Substitutions in a nanobody modelled against a bacterial lysozyme

The target was a lysozyme from Pseudomonadota: MASRIKTSVVIGMVATALISGAEGLRTQAYKDPVGIPTICFGETRGVKIGDTATREQCRAMLDGRLVEISAAIDRCLVTAVPDMSYAALLSLAYNIGSGAFCASTLVKKANAGDVAGACEEILRWDKAGGVALPGLTRRRGDEHDLCRQGLGGKPHSRGAGI

The starting nanobody, numbered sequentially along its chain, was: QVQLQESGGGLVQAGGSLRLSCAASGRTFSIYVMGWFRQAPGKEREFVAAIFWSGGVTKYVDSVKGRFTISRDNSKNTVYLEMNSLKPEDTAVYYCGATTGRGIFYLEPEAYAYWGQGTQVTVSS

All structures and binding effects here were model predictions, and experiments might show something different.

We began with p.Phe105Leu and p.Ala111Gly in the binder's CDR3. Phe105 had rested against the target's Asn95, Ile96, Trp125, Lys127 and Leu136, while Ala111 only grazed Ala100 and Trp125. This variant was predicted to engage the target far less strongly than the starting design, our current lead. No reliable binding pose emerged. Leucine may have underfilled the aromatic ring's space, or glycine may have loosened the loop.

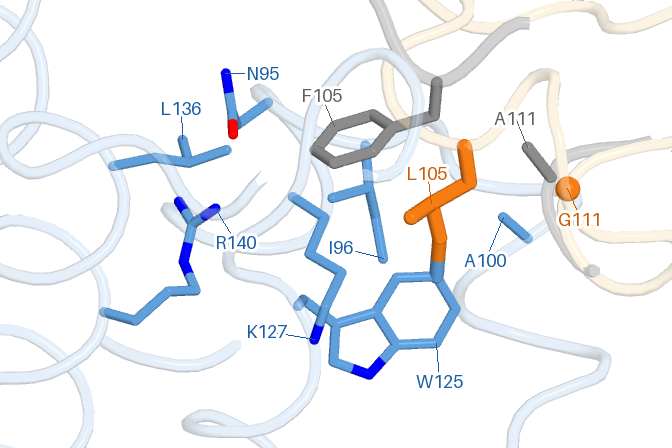
Substitutions p.Phe105Leu and p.Ala111Gly near target Ile96, Trp125 and Leu136, with old side chains gray, new ones orange and target residues blue. The close-ups each come from a single predicted structure, whose polar contacts are dashed; some don't hold up in repeat predictions, and the text doesn't count them.

Next came p.Phe29Ser in CDR1, where phenylalanine had brushed target Arg45, together with p.Ala111Phe at that lightly touching CDR3 position. In the model, this looked like neither a better nor a worse binder than the current lead, which we kept. Ser29 made no lasting contact, and Phe111 settled against target Ile96 and Trp125. Hydrogen bonds from the binder's Ser54 and Ile104 disappeared as Glu108 gained one, so gains and losses may have cancelled.

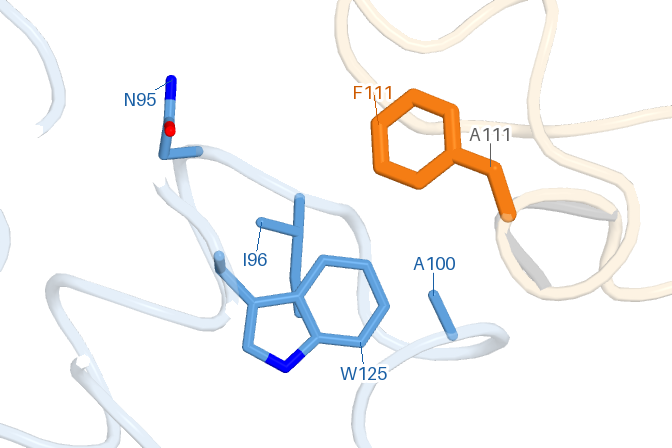
Substitution p.Ala111Phe beside target Ile96 and Trp125.

The following variant combined p.Ser54Phe in CDR2 with p.Glu110Leu in CDR3. Ser54 had hydrogen-bonded to the backbone of target Gly46, and Glu110 had leaned on Trp125. When these went in, predicted affinity fell sharply. The model could not place the binder convincingly. Both changes put hydrophobic groups where polar ones had been, and either might have been responsible.

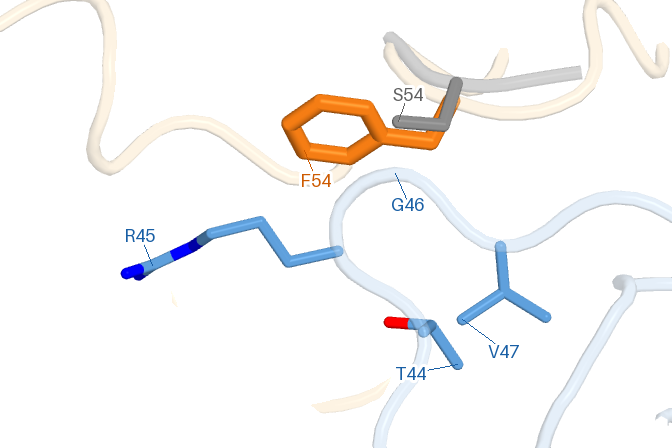
Substitution p.Ser54Phe beside target Arg45 and Gly46.

Now consider p.Thr100Asp and p.Ala113Gly in CDR3, where threonine had hydrogen-bonded to the backbone of target Gly99 and alanine had pressed against the same residue. The pair greatly improved computed binding and became the current lead. Asp100 lay against target Gly97 and Ser98, hydrogen-bonding to the Ser98 side chain and the backbones of Ser98 and Gly99. That stretch begins a helix, where exposed backbone NH groups typically welcome a carboxylate. Gly113 made only faint contact and perhaps allowed a closer approach, though the two contributions could not be separated.

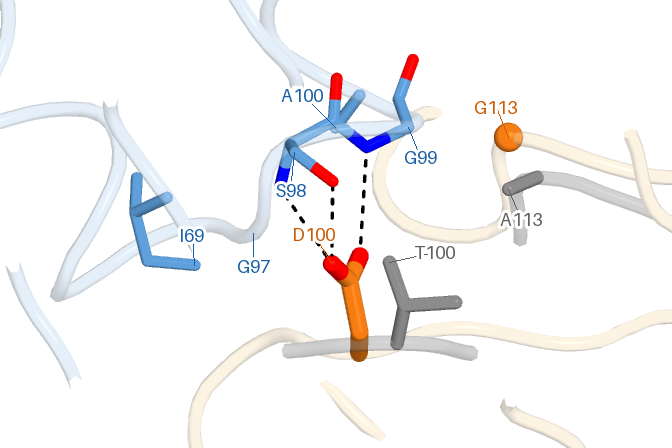
Substitutions p.Thr100Asp and p.Ala113Gly beside target Gly97, Ser98, Gly99 and Ala100.

On that background came p.Ile104Ala and p.Glu108Leu, both in CDR3. Ile104 had sat against target Leu136, and Glu108 had hydrogen-bonded to the backbones of Gly129 and Gly130. The variant was expected to engage the target much more weakly than the current lead. Ala104 touched target Ala128 and made a backbone hydrogen bond with Gly129, but no longer reached Leu136. Leu108 found no stable partner. Losing hydrophobic contact, polar anchoring or both plausibly explained the drop.

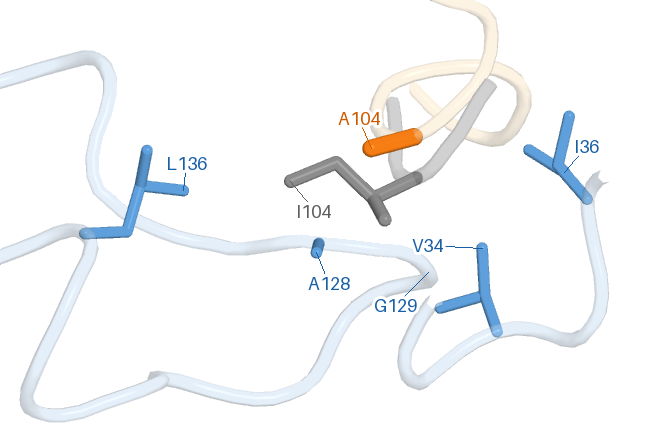
Substitution p.Ile104Ala among target Ala128, Gly129 and Leu136.

Then we had p.Gly101Glu with p.Glu108Gly. The binder's Gly101 had skimmed target Asn95, Ile96 and Gly97, while Glu108 held the Gly129 loop. This looked like a far worse binder in the prediction, with no dependable pose. There may have been no room for glutamate at 101, and glycine at 108 had no side chain to accept hydrogen bonds.

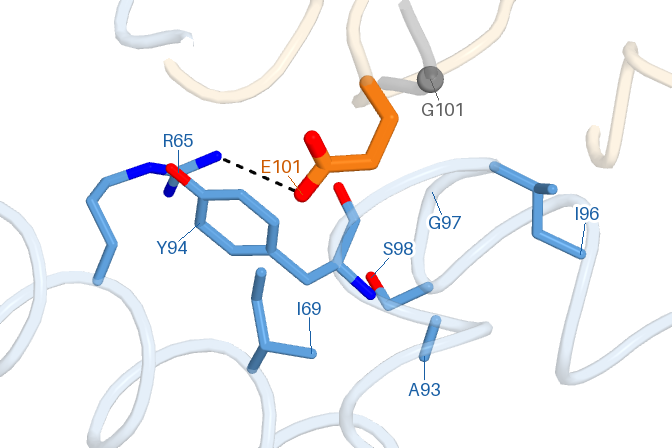
Substitution p.Gly101Glu near target Ile96 and Gly97.

Another variant paired p.Glu108Leu, at the same loop contact, with p.Phe52Tyr in CDR2, where the ring had rested on target Ile36. With these in place, modelled affinity dropped steeply. Tyr52 kept the Ile36 contact, whereas Leu108 again had no lasting partner. Even new hydrogen bonds from the binder's Tyr32 to target Glu43 and Arg65 did not compensate. Suspicion fell on the missing carboxylate, although it was never removed alone.

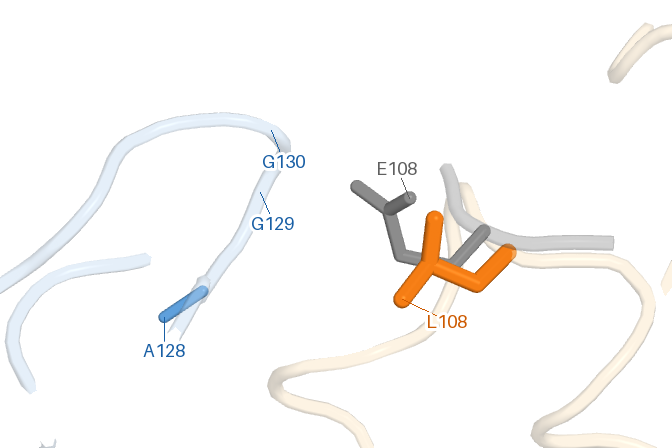
Substitution p.Glu108Leu beside target Gly129 and Gly130.

Take next p.Val33Ser in CDR1 and p.Leu107Met in CDR3. Val33 had made no consistent target contact, and Leu107 had lain against target Gly129. Together they improved predicted binding, and this variant became the current lead. Ser33 likewise stayed clear of the target, Met107 kept the Gly129 contact, and the binder's Asp100 lost its packing against Ser98. These contacts did not explain the gain.

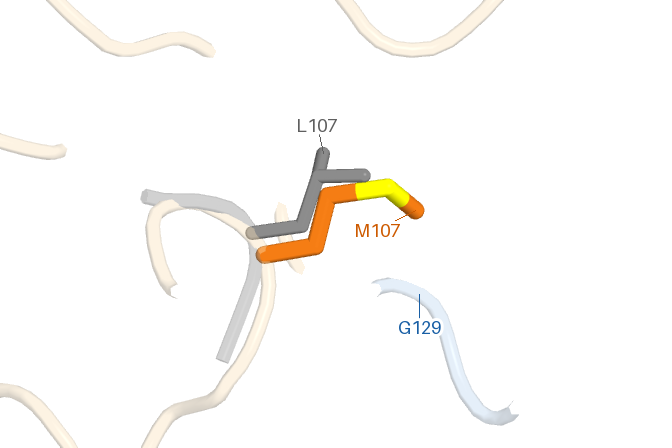
Substitution p.Leu107Met beside target Gly129.

To this we added p.Asp100Asn and p.Gly101Leu. Asp100 had hydrogen-bonded to target Ser98 and Gly99, with Gly101 lightly touching the stretch just before them. The variant was predicted to engage the target far less strongly than the current lead. It yielded no trustworthy pose. Asparagine lacked the charge that suits a helix start, and leucine may have crowded the target backbone.

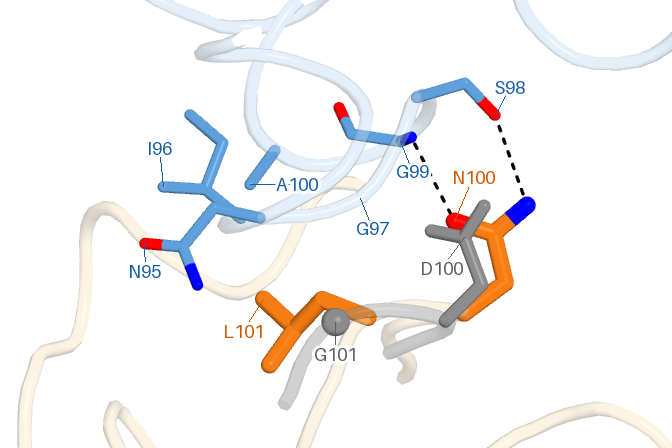
Substitutions p.Asp100Asn and p.Gly101Leu along target Asn95 to Ala100.

We turned to p.Arg102Lys and p.Gly113Leu in CDR3. Arg102 had formed a salt bridge with target Glu23 and both packing and a backbone hydrogen bond with Asn95, despite the like charge of nearby Arg139. Gly113 had just brushed Gly99, Ala100 and Ala103. The model made this look like a much poorer binder. Lys102 kept the salt bridge and hydrogen-bonded to target Gly42, but lost the Asn95 hydrogen bond. Leu113 pressed on Gly99, and the binder's Ile31 and Trp53 lost their contacts with the target's Thr44 to Gly46 loop. Either substitution might have shifted how the binder sat.

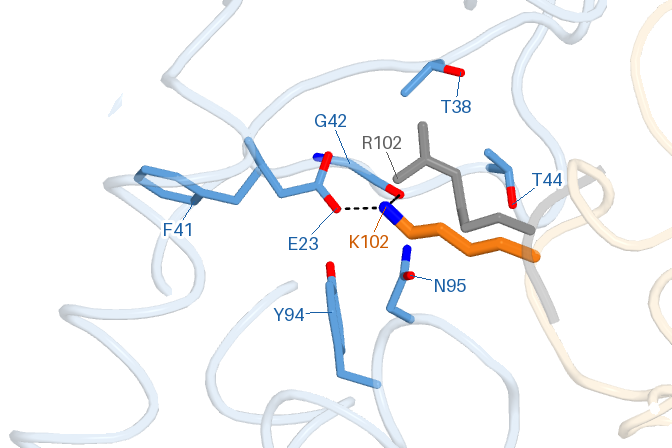
Substitution p.Arg102Lys near target Glu23, Gly42 and Asn95.

The next pair was p.Ile104Val, at the contact with target Leu136, and p.Gly113Arg, facing target Gly99. When both were introduced, computed affinity fell a long way. Val104 met target Val34 and Ala128 instead of Leu136. Arg113 lay against Gly99, while the binder's Asp100 lost its hydrogen bond to the Ser98 backbone and Glu108 lost its bond to Gly130. Valine may have been too short, or arginine may have held the binder off the helix.

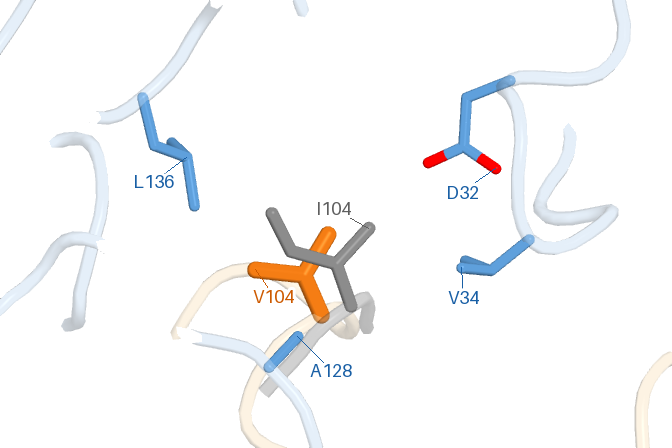
Substitution p.Ile104Val among target Val34, Ala128 and Leu136.

Consider now p.Arg27Asn in CDR1 and p.Lys59Leu in CDR2. Arg27 had sat near the similarly charged target Arg75, and Lys59 had touched target Val34 and hydrogen-bonded to its backbone. This combination worsened predicted binding. Asn27 had no regular contact, Leu59 only grazed Val34, and the binder's Ile31 and Trp53 contacts were lost. Any relief of repulsion was apparently outweighed, perhaps because leucine's side chain could not donate a hydrogen bond.

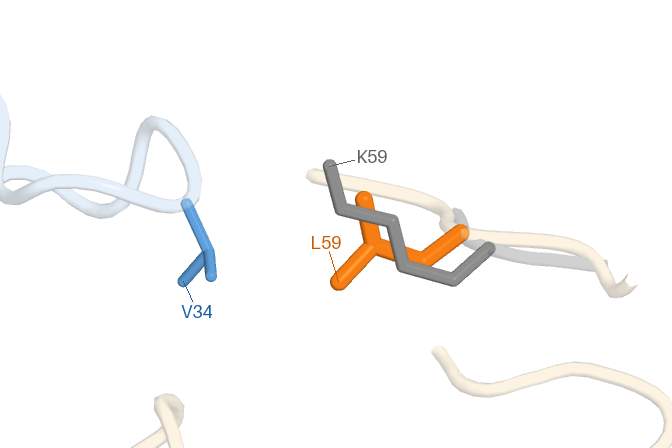
Substitution p.Lys59Leu beside target Val34.

Back in CDR3 came p.Phe105Val and p.Glu110Lys. Phe105 had nestled against target Asn95, Ile96 and Leu136, and Glu110 against Trp125. The variant was expected to engage the target much less strongly than the current lead. Lys110 retained the Trp125 contact and added a hydrogen bond to the Arg124 backbone, but Val105 scarcely reached Lys127 and Leu136. An underfilled hydrophobic site seemed likely, though the charge reversal could also have mattered.

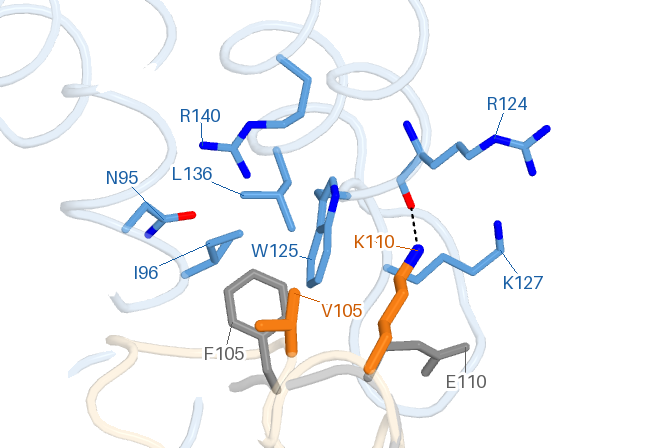
Substitutions p.Phe105Val and p.Glu110Lys near target Ile96, Arg124, Trp125 and Leu136.

We then examined p.Gly101Ser and p.Gly113Tyr, replacing binder glycines that had lightly touched the target around Ile96 and Gly99, respectively. This looked like a far weaker binder in the model. Ser101 hydrogen-bonded to the Ile96 backbone and Tyr113 covered Gly99 and Ala100, but the binder's Asp100 lost its Gly97 contact and its bond to the Ser98 backbone. Added bulk at either position may have disturbed that anchor.

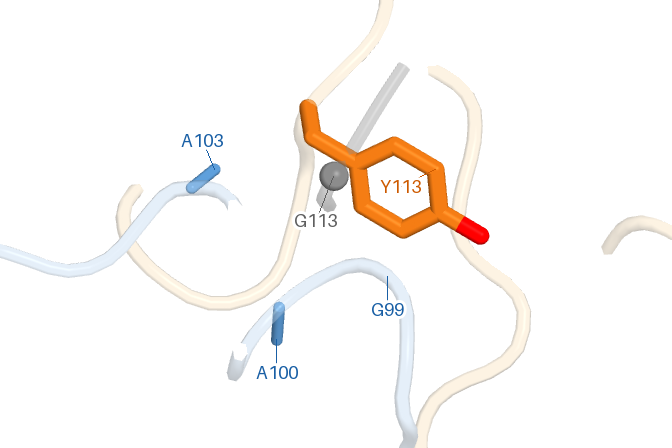
Substitution p.Gly113Tyr beside target Gly99, Ala100 and Ala103.

Another combination was p.Ile104Ala, where isoleucine had met target Leu136, with p.Gly113Ala, restoring the original residue opposite Gly99. With these substitutions, predicted affinity fell heavily. Ala104 made a backbone hydrogen bond with target Gly129 but missed Leu136, and Ala113 touched Gly99. The binder's Ile31 and Trp53 contacts gave way to ones from Tyr32 and Ser54. The result fitted a need for reach at 104, clearance at 113, or both.

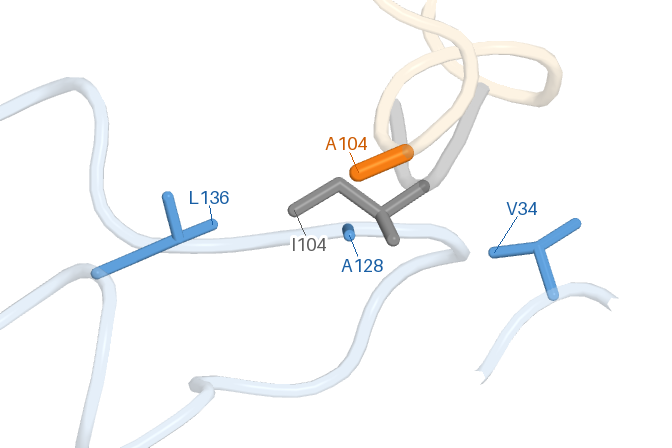
Substitution p.Ile104Ala near target Val34, Ala128 and Leu136.

The best design overall therefore carried p.Val33Ser, p.Thr100Asp, p.Leu107Met and p.Ala113Gly. It was predicted to bind far better than the start, with a confidently modelled interface.

Its sequence was: QVQLQESGGGLVQAGGSLRLSCAASGRTFSIYSMGWFRQAPGKEREFVAAIFWSGGVTKYVDSVKGRFTISRDNSKNTVYLEMNSLKPEDTAVYYCGATDGRGIFYMEPEAYGYWGQGTQVTVSS

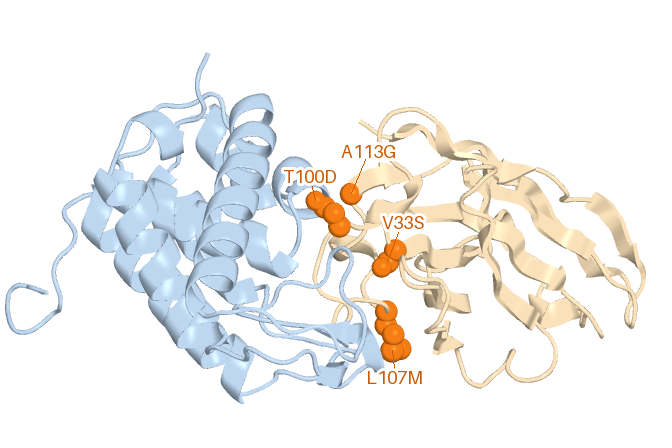
The whole final complex, with the target pale blue, the binder pale orange and side chains that differ from the start as orange spheres.

So what did this target want? With the caution that substitutions always came in pairs, the predictions favored an interface carried by CDR3. Its polar anchors were Asp100 at the target's Ser98 and Gly99, Arg102 at Glu23 and Asn95, and Glu108 at the Gly129 and Gly130 backbone. Between them they favored large hydrophobic side chains, Ile104 against target Leu136 and Phe105 against Ile96 and Leu136, with Met107 nearby on Gly129 and Glu110 on Trp125. In CDR2, they favored a hydrogen-bond donor at Lys59 for target Val34, while Phe52 and Trp53 supplied aromatic packing.

The changes to avoid, on these predictions, were shrinking binder residues 104 or 105, removing the carboxylates at 100 or 108, and giving any side chain to the glycines at 101 or 113, where the binder approached the target's backbone closely.